Changing a nanobody against an acyl carrier protein

The starting design is a nanobody of 124 residues that sits against a largely helical face of an acyl carrier protein from Desulfuromonadales. All structures and binding outcomes here are computed, and no experiment supports them.

Target sequence: MTTHSFAKDIDETTENHQRITKRFVQILNEQWGIDKEKVSGESYFLRDFGADSLDVIELVMALEEDFDIEIYDAEWEKITTVNSVIELIIDKEDRRYYRLY

Starting nanobody: EVQLVESGGGLVRAGGSLRLSCAASLRTLSGSDYAVGWFRQDPGKEREFVAAILWSGGRTSYPDSVKGRFTISKDNARNAVYLQMNNLKPEDTAVYYCAVLDFSLGGLDPYLYWGQGTQVTVSS

This is the structural model for those sequences.
């Protein structure tokens, strides 16, 4: 069961990543009209989607509301690519979970 | 090179109004797609976003906590941004900071300039 326990932990992380990715791509579609087929993990918000600085600020607020997280101003530099945002959200949810326990 | 100077803070009763100003000294803020924003901070808490205006074109954004009560505006000739705060509540009490933000720098700190802050106190 040790091997299955390790594999189970990987499956939960993968499911969390997939859930967050799916929701984030939906937010991009709702906020900016981006087709999910045009989104990659390496996409840059300004360069590849034509976002301006106010669009990024509005994205931060949408993420905080949808994921029930707090993105502190020091972390706003991480709002650059699709992957960097997904990793930030994962970290914020993991930290919230451990603080409860 | 650029200093942001806030003014207009003070003490006001709940339901009252204040107008904050943020002026850039020495240099015109022109060019790229940067935003000017207001943030506020209670002692011991993280800084909270309050309002922003995109310098080019003047589009604005607010969190729900202040939407409908606060209005950000700009004056290109004076290199100034204003925050009109109406129907103030005790929970609006904080130090208010203005900042210039430019996310086009890609992975760098987007906060180009910060002001020193101005105190707003709303009494019940």
């Amino acid at each position: 069961m040790t091997t299955h326990s390790f594999a189970k932990d990987i499956d939960e992380t993968t499911e969390n990543h997939q859930r967050i990715t799916k929701r984030f791509v939906q937010i991009l579609n709702e906020q900016w009209g981006i087709d999910k087929e045009k989104v990659s993990g390496e996409s840059y918000f300004l360069r590849d989607f034509g976002a301006d600085s106010l669009d990024v600020i509005e994205l931060v607020m949408a993420l905080e509301e949808d994921f029930d997280i707090e993105i502190y101003d020091a972390e706003w530099e991480k709002i650059t690519t699709v992957n960097s945002v997904i990793e930030l959200i994962i970290d914020k949810e993991d930290r919230r979970y451990y603080r409860l326990y | 090179e650029v200093q942001l100077v806030e003014s207009g803070g003070g003490l006001v009763r709940a339901g009252g109004s204040l107008r904050l100003s943020c002026a850039a000294s020495l240099r015109t803020l022109s060019g790229s797609d940067y935003a000017v924003g207001w943030f506020r901070q209670d002692p011991g808490k993280e800084r909270e976003f309050v309002a922003a205006i995109l310098w080019s074109g003047g589009r604005t954004s607010y969190p729900d906590s202040v939407k409908g009560r606060f209005t950000i505006s700009k004056d290109n000739a004076r290199n100034a941004v204003y925050l009109q705060m109406n129907n103030l509540k005790p929970e609006d009490t904080a130090v208010y900071y203005c900042a210039v933000l430019d996310f086009s720098l890609g992975g760098l700190d987007p906060y180009l300039y910060w002001g020193q802050g101005t105190q707003v106190t709303v009494s019940s």

Residues are numbered sequentially along each chain, not by an antibody scheme. The binder's CDR1 meets target D52 and S53. In CDR2, binder L54 rests on target D52 and the target's own L54, while binder R59 forms salt bridges with target D52 and D55. In CDR3, L101 and F103 cover target L46, V56, I57 and W76. The framework joins in, with F39 on target W76, F49 on target I57 and M61, and R47 paired with target D73. Each mutant is compared with the parent, the best design so far.

What does G106->E, a new charge in CDR3, do? Computed binding goes up, and this mutant becomes the parent. Neither glycine nor glutamate keeps a steady hold on the target, so the contacts do not explain the gain.

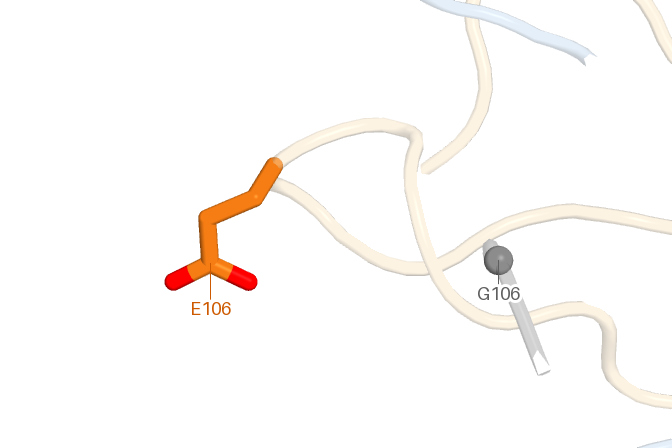
G106->E with the old binder laid onto the new pose, old residue gray and new orange; target residues, blue in close-ups, are too distant to appear here. Throughout, dashed lines are the polar contacts of just the one model drawn; a bond that most other predictions lack is treated as absent in the text.

How does S61->Y in CDR2 fare? It is a far poorer predicted binder. Serine lies against target L54 and donates or accepts a hydrogen bond at target E58, whereas the mutant cannot be placed reliably. A tyrosine ring may be too bulky for that spot.

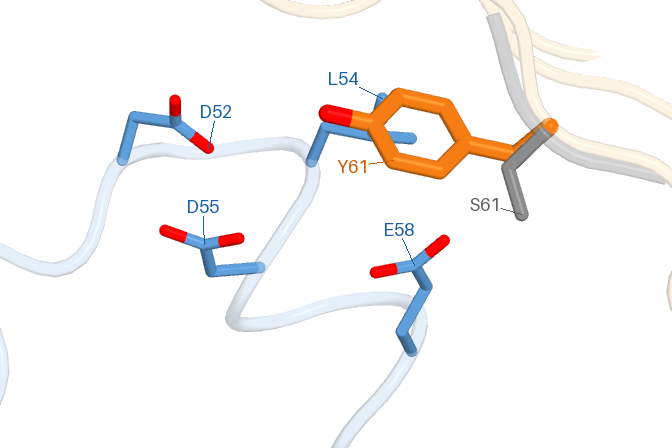
S61->Y laid onto the parent's pose, with target D52, L54, D55 and E58.

What about two larger side chains, L54->F/F103->Y? Computed binding goes down sharply. In the parent, binder L54 touches target D52 and L54, and F103 sits against target L46, S53 and V56. The mutant has no dependable pose. Crowding is plausible, but either change could be responsible.

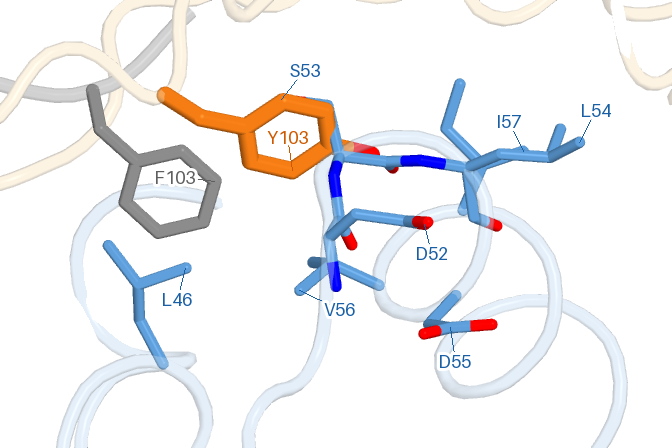
F103->Y laid onto the parent's pose, with target L46 and D52 through I57.

Suppose the change is L54->D alone? This is a poorer predicted binder. Aspartate still touches target L54, but where leucine lay against target D52, two negative charges now sit close together. Repulsion is a likely cost.

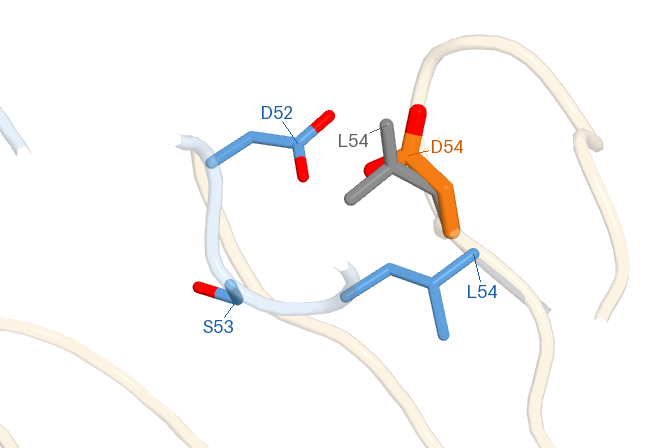
Binder L54->D with target D52, S53 and L54.

What follows from A35->I/R59->S/L108->V, one change in each CDR? Computed binding goes far down, and no trustworthy pose emerges. The parent has A35 on target S53 and L54, R59 paired with target D52 and D55, and L108 on target Y44. Serine cannot form arginine's salt bridges, which makes it a suspect, though the three changes are not separated.

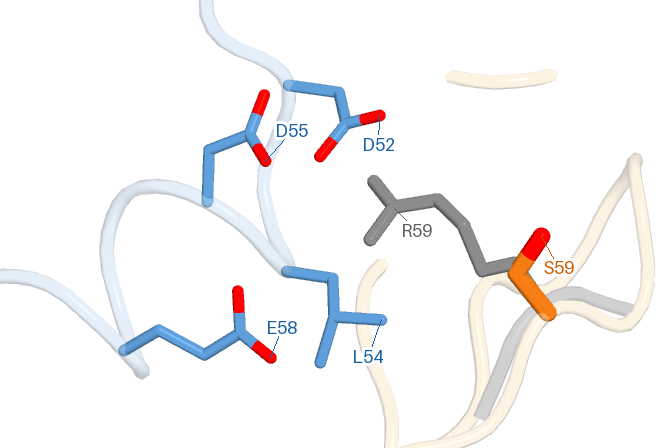
R59->S laid onto the parent's pose, with target D52, L54, D55 and E58.

And Y34->R/T60->V/L112->Y? The result is a much poorer predicted binder, whose placement is uncertain. Binder Y34 and T60 only graze target S53 and L54 respectively, while L112 rests on target W76. Disturbed packing there or altered loop shapes could account for the loss.

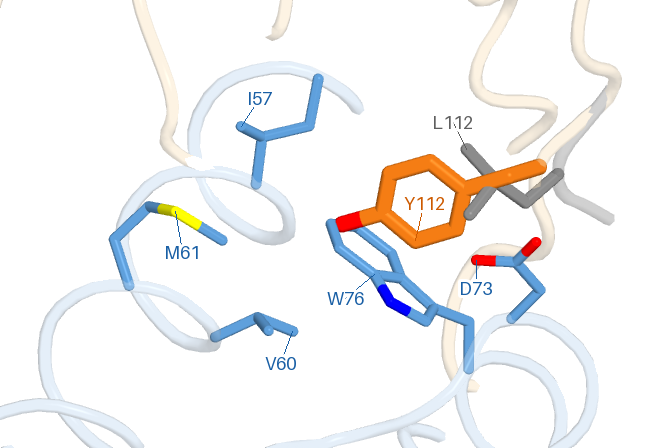
L112->Y laid onto the parent's pose, with target I57, V60, M61, D73 and W76.

Where does the conservative change L54->V lead? Computed binding goes down. Valine keeps the contact with target L54 but no longer reaches target D52. Since it adds no charge, side-chain reach seems to matter here too.

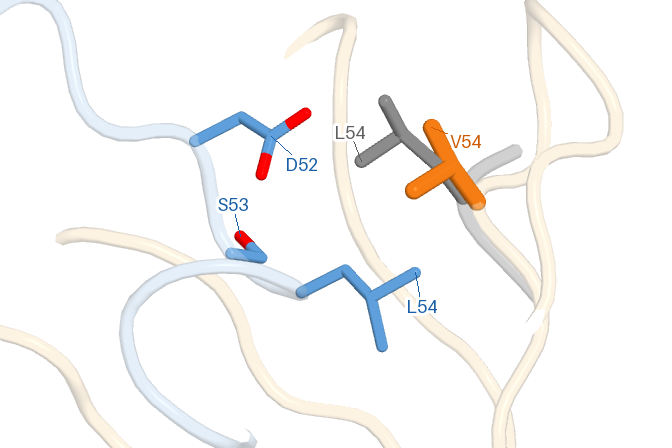
Binder L54->V beside target D52, S53 and L54.

How does A35->V/L54->S/P110->Q compare? It is a poorer predicted binder. V35 adds a contact with target I57, but S54 only brushes target L54, and Q110 gives up proline's contacts with target E77, I79 and T80. The whole pose shifts, with binder F49 reaching target W76 and binder F39 leaving target M61, so no single change can be blamed.

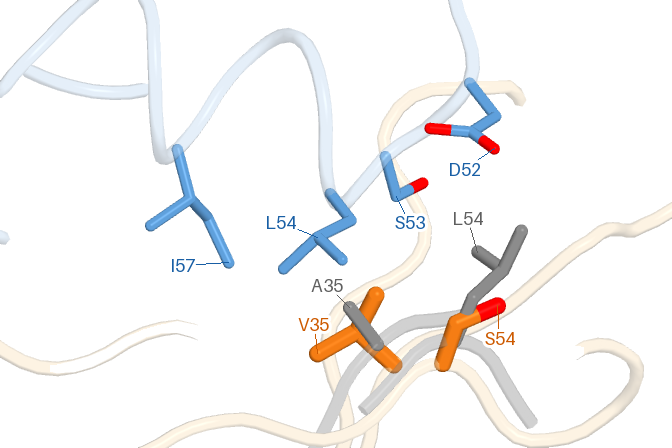
A35->V/L54->S with target D52, S53, L54 and I57.

What happens with L54->V/D109->H/P110->L? Computed binding goes down. V54 again misses target D52, and position 109 skims target T80 as before. L110 makes only glancing contact where proline sat against target E77, I79 and T80. The valine is unfavorable on its own, so this says little about its companions.

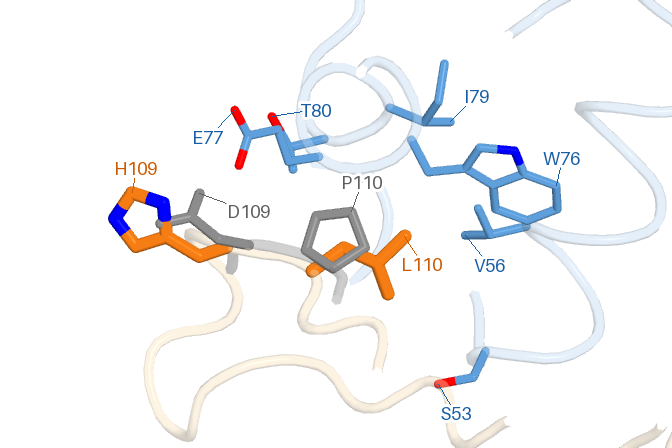
D109->H/P110->L with target S53, V56, W76, E77, I79 and T80.

What if a CDR1 side chain is removed, as in Y34->G? The mutant is a poorer predicted binder. Position 34 hardly meets target S53 either way, but its neighbor A35 loses contact with target L54. Tyrosine may support the loop in a way that flexible glycine cannot.

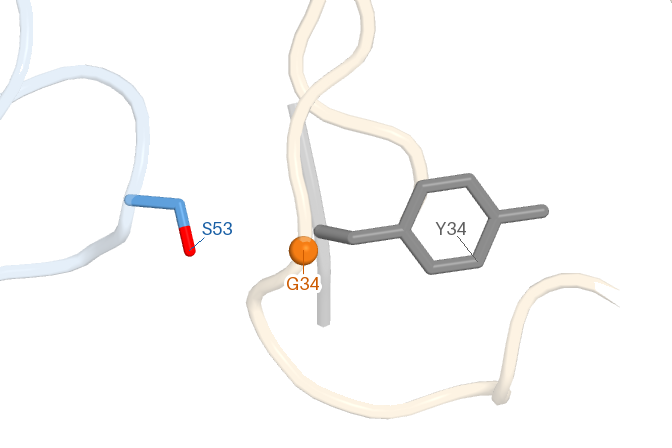
Y34->G with target S53.

Next door, what does D33->T do? Computed binding goes down steeply. Binder D33 makes a backbone hydrogen bond to target S53, and the mutant finds no convincing pose. Threonine has the same backbone atoms, so the effect may come through loop shape.

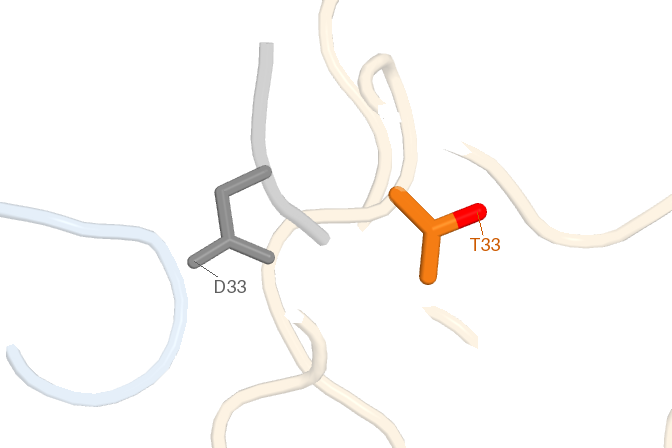
D33->T laid onto the parent's pose, with no target residue near enough to draw.

What should we expect of L54->D/D102->L/P110->L? It is a better predicted binder, and all three changes carry forward. D54 again faces the like charge of target D52. L102, like the aspartate before it, only grazes target S53, and L110 holds target I79 and T80 while letting go of E77. Elsewhere, binder D33 gains hydrogen bonds to target S53 and L112 meets target D73, although F39 leaves target M61 and S61 leaves target L54. Because L54->D alone is unfavorable, one or both new leucines probably outweigh it, perhaps by resettling the loops.

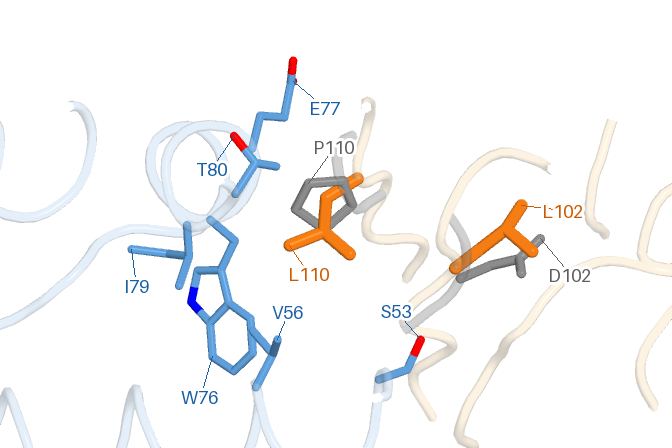
D102->L/P110->L with target S53, V56, W76, E77, I79 and T80.

On this parent, what is the effect of L105->R? Computed binding stays about level, and the change is not kept. Neither side chain steadily engages the target, which may be why the charge is tolerated.

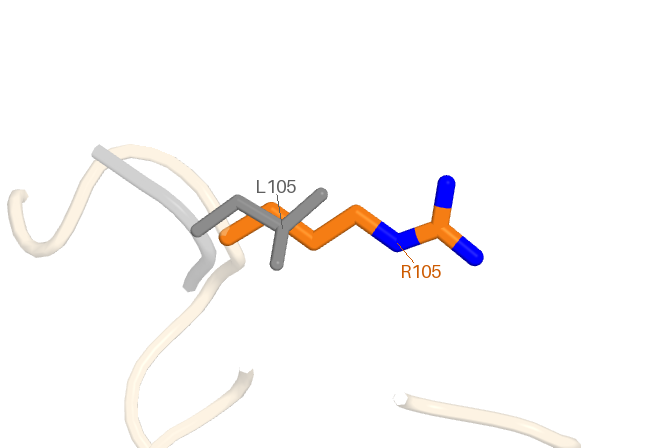
L105->R, with no target residue near enough to draw.

How about D54->P/L108->F/L112->I? This is a far poorer predicted binder. Proline removes the charge beside target D52, and F108 adds target L46 to its contacts with target Y44 and R47. However, I112 loses target D73, binder L110 comes away from target I79 and T80, and A35 leaves target L54. Those losses appear to outweigh the local gains.

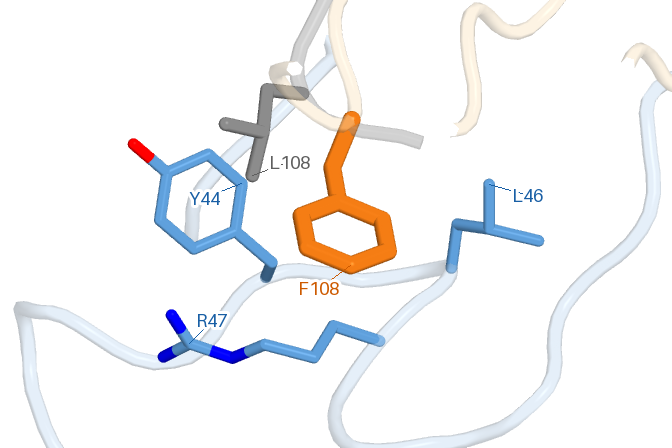
L108->F with target Y44, L46 and R47.

Which way does R59->P/L101->F/L112->I go? Computed binding goes down a long way. P59 forfeits the salt bridges to target D52 and D55. F101 keeps target I57 and W76 but loses V56, and binder I112 and W114 lose their interactions with target D73. Binder L110 again leaves target I79 and T80. That shared loss casts suspicion on L112->I, but it is never tested alone.

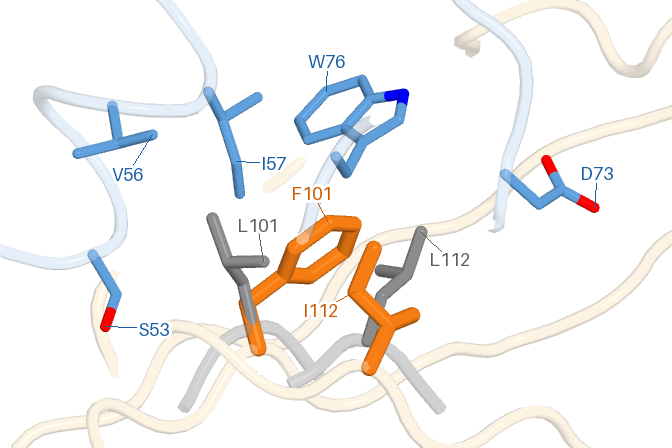
L101->F/L112->I with target S53, V56, I57, D73 and W76.

What does the smaller, polar side chain of L108->S bring? Predicted binding is essentially unchanged, and the parent stays. Serine keeps target Y44 and loses target R47, suggesting that the latter contact contributes little.

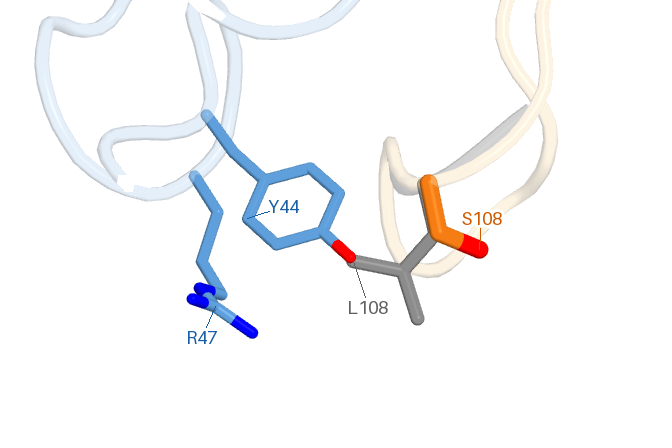
L108->S with target Y44 and R47.

And what of D54->H/E106->G? Computed binding goes up, and both changes are kept. Histidine lies against target D52 and L54 without aspartate's negative charge, while position 106 only brushes target R47 either way. Backbone hydrogen bonds to target S53 now come from binder Y34 and A35 instead of D33 and L101. Relief of repulsion is the likelier explanation, though the changes are not tested separately on this parent.

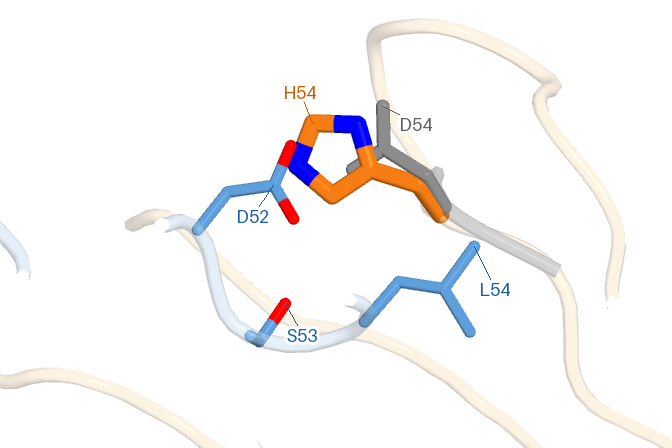
Binder D54->H with target D52, S53 and L54.

This mutant is the best design overall, a far better predicted binder than the start, with a confidently modelled interface. With glycine back at 106, its net changes are L54->H/D102->L/P110->L.

Final nanobody: EVQLVESGGGLVRAGGSLRLSCAASLRTLSGSDYAVGWFRQDPGKEREFVAAIHWSGGRTSYPDSVKGRFTISKDNARNAVYLQMNNLKPEDTAVYYCAVLLFSLGGLDLYLYWGQGTQVTVSS

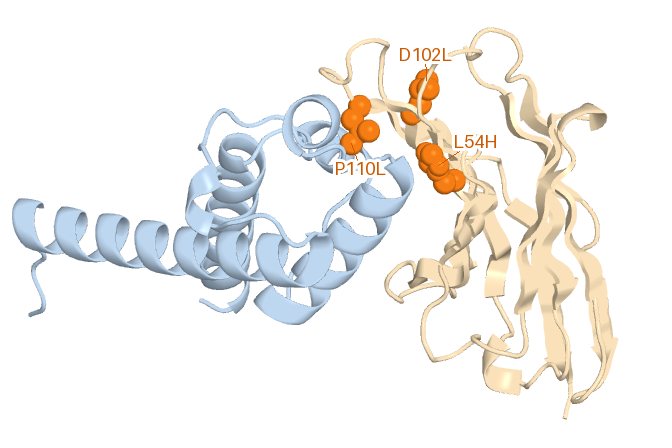
The final complex, target pale blue and binder pale orange, with side chains that differ from the start as orange spheres.

So what does this target want from a binder? Around its acidic D52, D55 and E58, the predictions favor arginine at binder 59, a small hydrogen-bonding serine at 61, and a side chain at 54 that reaches target D52 without negative charge, such as histidine or leucine. They also favor keeping binder D33 and Y34, whose loop hydrogen-bonds to target S53.

Across the target's nonpolar surface, the favored design uses binder F39, F49, L101, F103 and L112, with binder R47 and W114 engaging target D73. Leucines at binder 102 and 110 are supported as a pair, the latter resting on target I79 and T80, while 105 and 108 tolerate the polar changes tried singly. The predictions argue against tyrosine at 61, threonine at 33, glycine at 34, and valine or aspartate at 54, and, less certainly, against giving up R59 or L112.